# Tuning a helical minibinder against a cyanobacterial YHS domain

The most distinctive residue at this site is a helical phenylalanine, which the starting binder approached with two helices at once. It belongs to a YHS domain-containing protein from Cyanophyceae, and the binder was an 86-residue minibinder. Every structure and binding outcome here was computed, and nothing was measured.

Target: MVLDGQDVAAYFTQSKLVMGVTQFKHNWHGITWMFASAPNRDMFAKNPEKYAPQYGGYCAQAASEGNLVVTQPDAWKIVNGKLDLNYDKKVQAQWMGDIPGHIALANKNWPAILNNKELFRSAKIKVMHGYS

Starting binder: MSEREKELFKKLDFSGDPDEELEADFRHYKHVTGVVAIGLAQLEARLKENDSPEVRKEIRKLSRNLETARVIHLAAMIERERRRRQ

This is the structural model for those sequences.
Amino acid sequence: MVLDGQDVAAYFTQSKLVMGVTQFKHNWHGITWMFASAPNRDMFAKNPEKYAPQYGGYCAQAASEGNLVVTQPDAWKIVNGKLDLNYDKKVQAQWMGDIPGHIALANKNWPAILNNKELFRSAKIKVMHGYS
Amino acid sequence: MSEREKELFKKLDFSGDPDEELEADFRHYKHVTGVVAIGLAQLEARLKENDSPEVRKEIRKLSRNLETARVIHLAAMIERERRRRQ
């Protein structure tokens, strides 16, 4: 699963992974975003693009390679005010070896990589090519 | 619902899927629908800033994927609801 119900605003306000609850939710682009508090939900609702993860919550390293890979919510980093997620902390360490370079490649590939037919093979997106 | 969406919907049958696979597909295609919608909005903003055949082509491709994701999400949701009522 790509987004695991974590409070994406809490990465910015508390600098840690915080799980959301169904009491505080907001629908944006058909996704139900959950938050740990009303203030966090309201912050997101006011400016969703600021808090939503880059690359639709897919792995930033994989996006730099032109691939769509699921992420772990604890493999997070904010760079230049933008939330980046990775498959796991090991992949995140690889990604951190050249953050500006990986961001540049991922931005070049996004959102065209959403034309990847692998999106439609089932919920097995995480098994794409070398991340299992 | 477009004619393409109706045609695709007829081909989808989740009734034989284990509960775990149905739930995984439901959540996946709900998310894919949302992410593709975000990506499409980003391309539409680029088109307004700088109209190009390449961006128009990408919009057509992503719009087709959005239709596909919506239909699969709907089909999974319908079967999910049917099981809930048992």

That phenylalanine is F120, and the binder's Y29, N65, T68 and A69 surrounded it. Binder helix 2 ran across the site, while helix 3 lay against the target's L114, N115 and F120. A script chose each change and applied it to the running best.

## H31Y

The binder's H31, in helix 2, rested against the target's V2, L3 and Y58. H31Y was predicted to favor binding, and this variant became the running best. Tyrosine kept all three contacts and added a hydrogen bond to the backbone of the target's G56. It may suit these largely nonpolar neighbors better than histidine, though the result did not show that the new bond caused the gain.

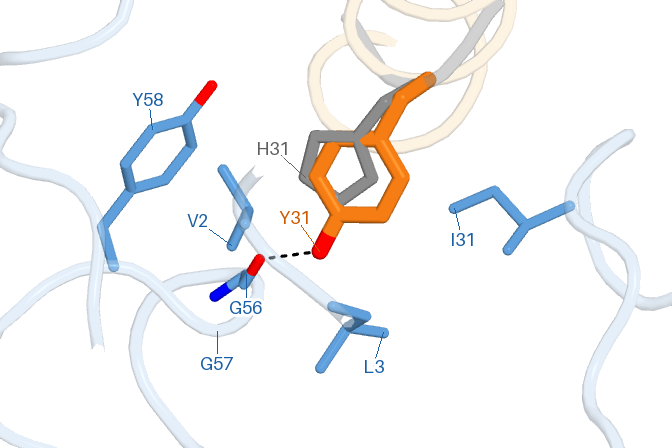
H31Y, with the old side chain in gray, the new one in orange and the target's V2, L3, I31, G56, G57 and Y58 in blue. The close-ups each come from a single predicted structure, whose polar contacts are dashed; some don't hold up in repeat predictions, and the text doesn't count them.

## R64Y

The binder's R64, in helix 3, had no persistent partner on the target. With R64Y present, the modelled hold on the target stayed about the same. Tyrosine found no partner either, so the ring probably had nothing to cover. The running best kept R64.

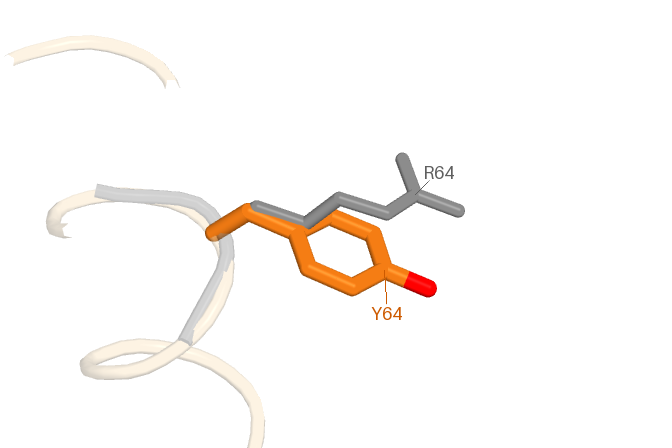
R64Y, with no target residue close enough to draw.

## L12I

L12, in a binder loop, grazed the target's K124 and M128. Predicted binding held with L12I. Isoleucine brushed K124 and I125, while the binder's Y31 lost contact with the target's Y58. Swapping similar hydrophobic side chains at so light a contact apparently mattered little, and L12 stayed.

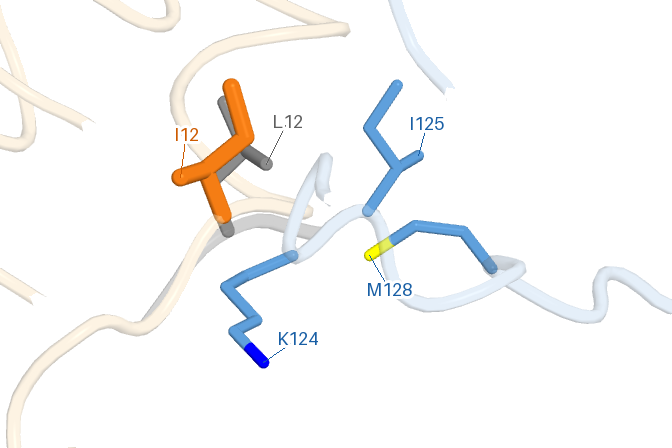
L12I beside the target's K124, I125 and M128.

## K11L

K11, in binder helix 1, made no lasting contact with the target. Bearing K11L, the binder was predicted to bind with much the same strength. Leucine only skimmed the target's M128, probably burying too little surface to help. The change was dropped.

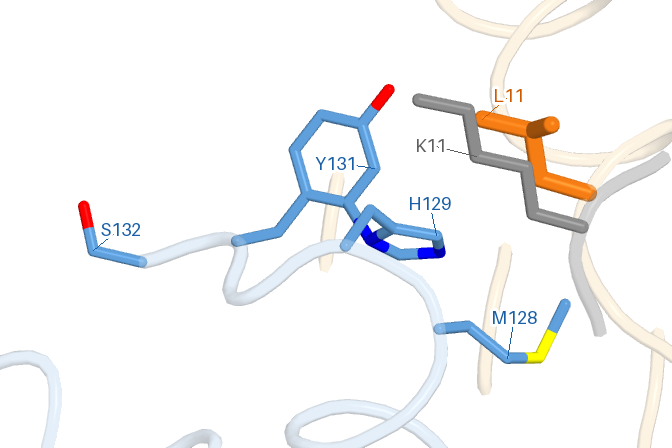
K11L near the target's M128, H129, Y131 and S132.

## K10R

The neighboring K10 also lacked a regular target partner. K10R had a roughly neutral influence on computed binding. Arginine kept the positive charge and likewise engaged nothing, which probably explains the result, although the binder's L62 lost a contact with the target's P111. K10 was retained.

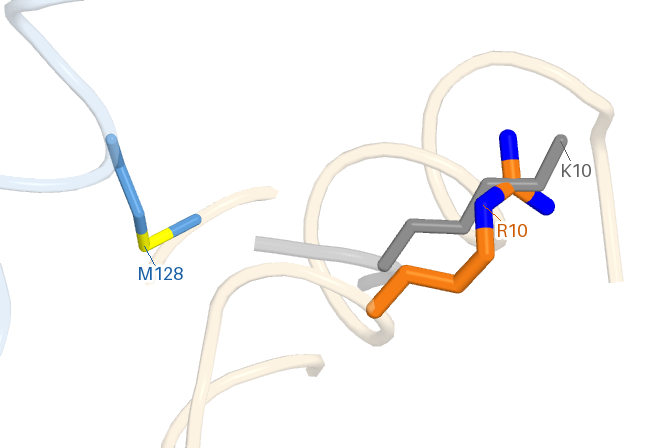
K10R near the target's M128.

## H28R

H28, in binder helix 2, hydrogen-bonded to the backbone of the target's L119. With H28R in place, the predicted grip was essentially unchanged. Arginine bonded to the same backbone, suggesting that either polar side chain could do this job. The running best kept histidine.

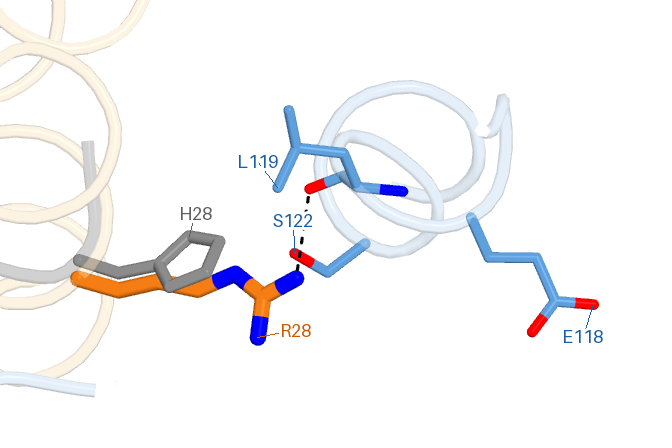
H28R beside the target's E118, L119 and S122.

## K30H

The binder's K30, in helix 2, lightly touched the target's G30 and T32. Modelled binding stayed level with K30H. Histidine formed a hydrogen bond to the G30 backbone, but such a bond may only replace one made with water. The change was not carried forward.

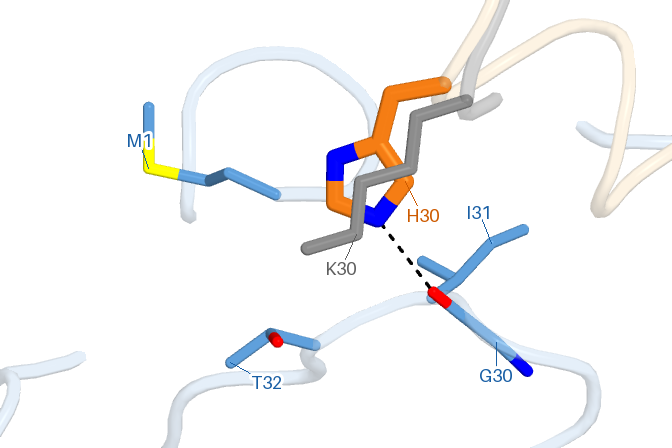
K30H beside the target's M1, G30, I31 and T32.

## A69I

A69, in binder helix 3, sat against the target's F120. The A69I variant was predicted to bind about as strongly as the running best. Isoleucine still met F120, and the target's R121 gained salt bridges to the binder's E21 and D25 and a contact with its H28. However, the binder's Y31, L62 and N65 lost contacts with the target's Y58, P111 and F120, respectively. Gains and losses may have cancelled, and A69 stayed.

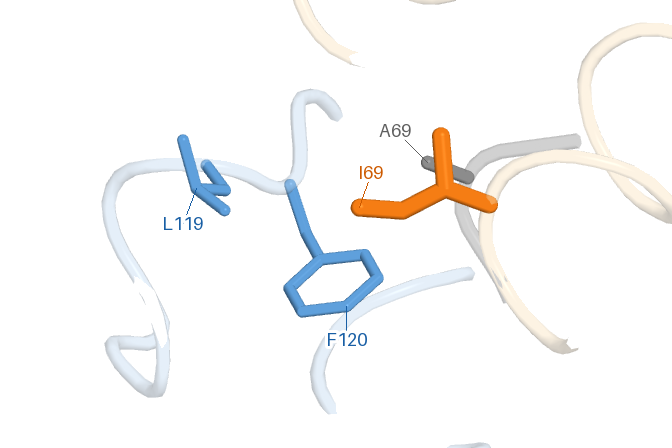
A69I beside the target's L119 and F120.

## G34N

The binder's G34, in helix 2, just brushed the target's H29 and I31. G34N was predicted to disfavor binding and was discarded. Asparagine pressed against the target's G30 and I31 and hydrogen-bonded to the G30 backbone. The binder's I72 also reached the target's M128, but its I38 lost the target's W28, and its L62 lost P111. A side chain here probably interfered with the close seating of the helix, costing more than the new contacts returned.

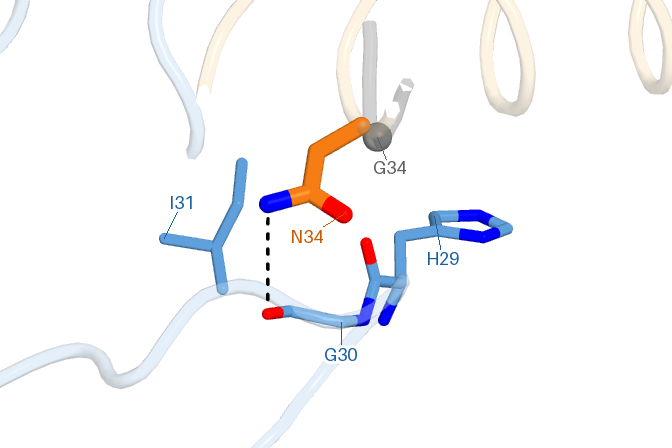
G34N against the target's H29, G30 and I31.

## V36M

V36, in binder helix 2, made only glancing contact with the target's L114 and L119. With V36M present, the binder's hold was predicted to tighten, and the running best now carried both H31Y and V36M. Methionine reached the target's F120, although the binder's L62 lost contact with P111 and its N65 lost a hydrogen bond to the L114 backbone. The longer, flexible, nonpolar side chain likely filled space beside the aromatic ring that valine could not reach.

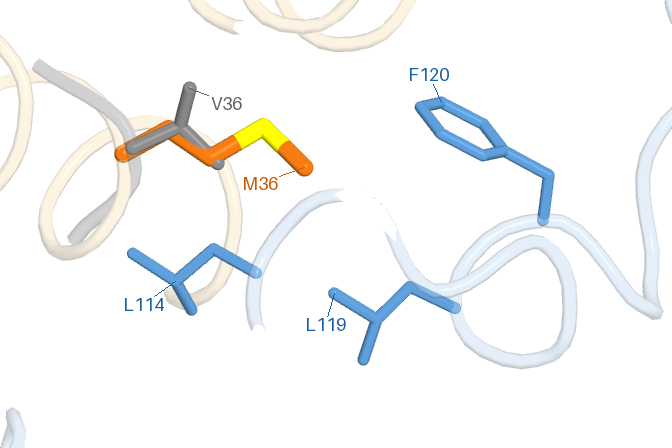
V36M among the target's L114, L119 and F120.

## G34Q

In the new running best, the binder's G34 still lay at the fringe of the target's H29 and I31. Predicted binding worsened sharply with G34Q, so glycine stayed. Glutamine leaned on the target's G30, and the binder's M36 and L62 gained contacts with L114. Meanwhile the binder's Y31, V35 and I38 lost the target's L3, G56 and W28, respectively. Both amides thus displaced I38 from W28, suggesting that there was too little room at position 34.

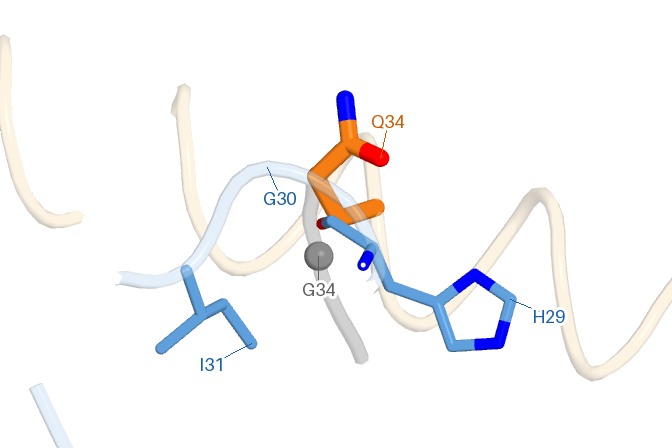
G34Q against the target's H29, G30 and I31.

## K11L alongside M36

By this point the binder's K11 lay within light contact of the target's V127. Bearing K11L, the binder again had about the same predicted strength. Leucine touched V127 just as faintly, while the binder's L8 and L12 settled against the target's M128. These peripheral contacts seemed to add little, and K11 remained.

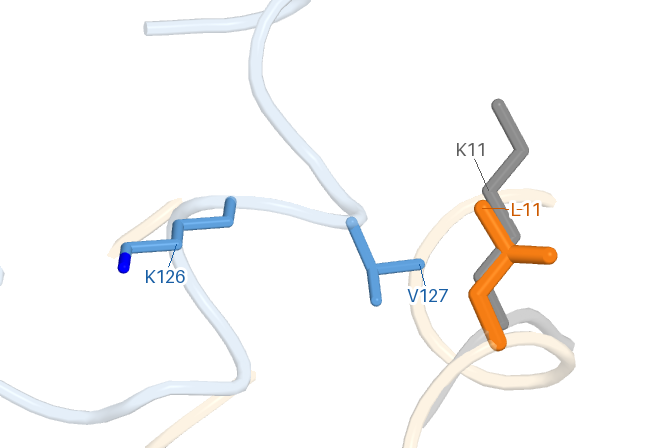
K11L near the target's K126 and V127.

## K61E

K61, in binder helix 3, was only marginally in contact with the target's N115. K61E had no clear influence on modelled binding and was not kept. Glutamate made the same faint contact. With a neutral amide as the only partner, the sign of the charge probably mattered little.

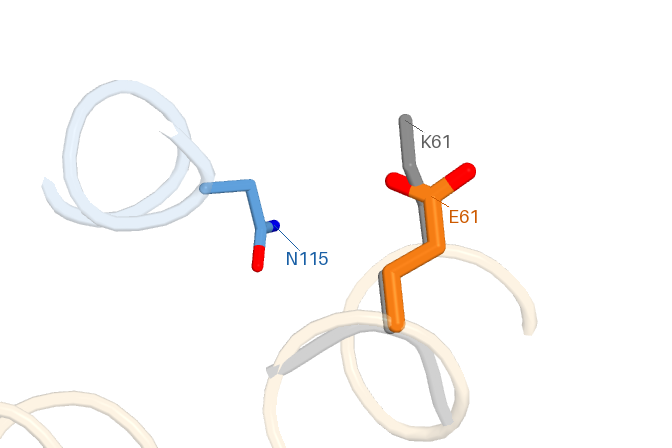
K61E near the target's N115.

## Y31I

The binder's Y31 nestled against the target's V2, L3, I31 and Y58 and hydrogen-bonded to the G56 backbone. With Y31I, the computed hold on the target was about the same. Isoleucine kept only the target's L3 and I31, while the binder's L8 picked up M128. The ring and its hydrogen bond therefore seemed dispensable in this background, but with no gain from replacing it, tyrosine stayed.

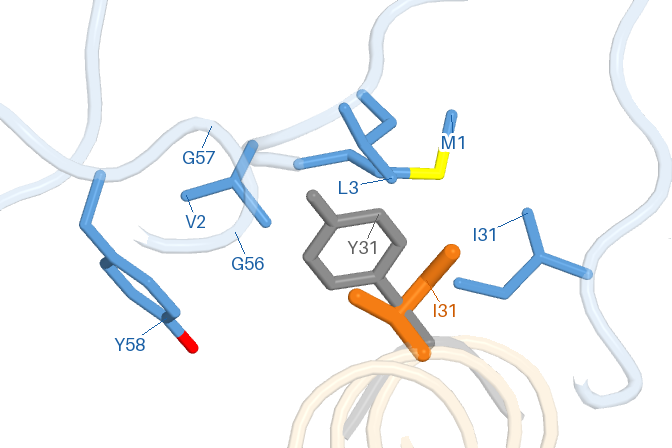
Y31I among the target's M1, V2, L3, I31, G56, G57 and Y58.

## T68F

T68, in binder helix 3, lay against the target's F120. Predicted binding held with T68F. Phenylalanine contacted the same residue, and the binder's L8 gained the target's M128. Threonine may already have covered the useful part of that side of F120, leaving little for a second ring to add. T68 was kept.

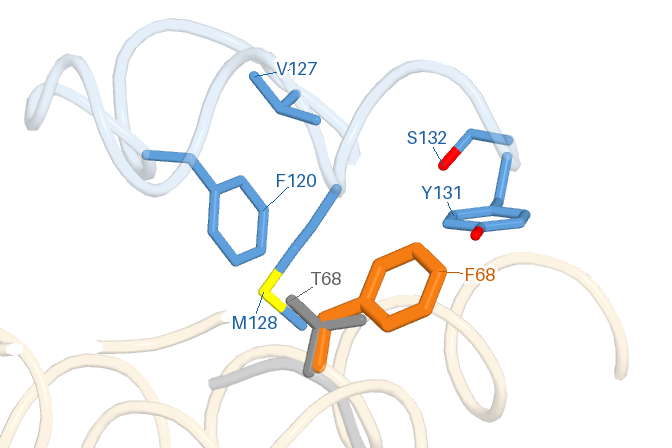
T68F near the target's F120, V127, M128, Y131 and S132.

## Y31T

The binder's Y31 still had its G56 hydrogen bond and its contacts with the target's V2, L3, I31 and Y58. Bearing Y31T, the binder was predicted to bind with roughly unchanged strength, and the change was not adopted. Threonine merely grazed the target's M1, V2 and I31. Elsewhere, the binder's L12, Y29 and V35 gained the target's M128, I125 and Y58, respectively, which may have compensated. The contacts did not fully explain why tyrosine beat histidine when two smaller residues later matched it.

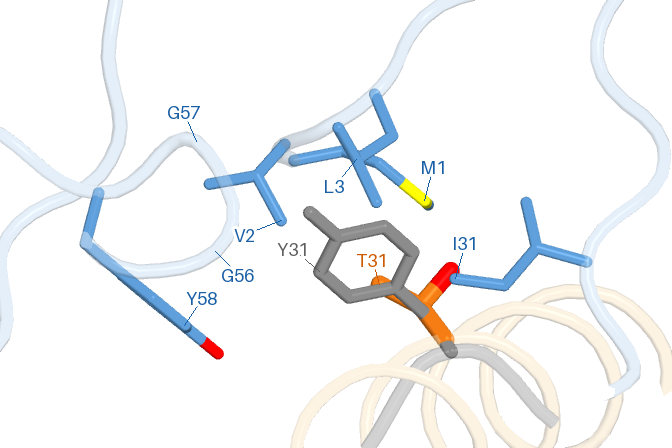
Y31T among the target's M1, V2, L3, I31, G56, G57 and Y58.

## The resulting design

The best design overall carried H31Y and V36M. Its predicted binding was far better than that of the starting binder, and its interface was modelled with confidence.

Final binder: MSEREKELFKKLDFSGDPDEELEADFRHYKYVTGVMAIGLAQLEARLKENDSPEVRKEIRKLSRNLETARVIHLAAMIERERRRRQ

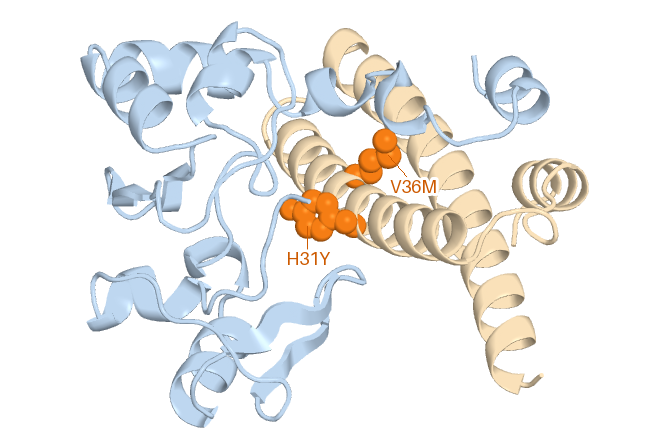
The final complex, with the target in pale blue, the binder in pale orange and the changed side chains at positions 31 and 36 as orange spheres.

## What this target wants from a binder

The predictions favored surrounding the target's F120, here with the binder's Y29, M36, N65, T68, A69 and I72. A long, flexible hydrophobic side chain at position 36 helped, while extra bulk at 68 or 69 did not. At binder position 31, tyrosine was preferred to histidine, though isoleucine and threonine did about as well once M36 was present.

The rest of helix 2 supplied nonpolar contacts, with the binder's V32 on the target's L119, V35 on G56, W110 and L114, A37 on H29, I38 on W28 and H29, and L43 on P111. The binder's Q42 and R46 hydrogen-bonded to the target's W110, N65 bonded to N115, and D17 formed a salt bridge with K124. None of these was varied, so their individual importance was untested. Histidine and arginine served similarly at binder position 28, each bonding to the target's L119 backbone.

The changes tried at binder positions 10, 11, 12, 30, 61 and 64 made little predicted difference. The clearest thing to avoid was added bulk at position 34, facing the target's H29, G30 and I31, where the predictions favored glycine over both asparagine and glutamine.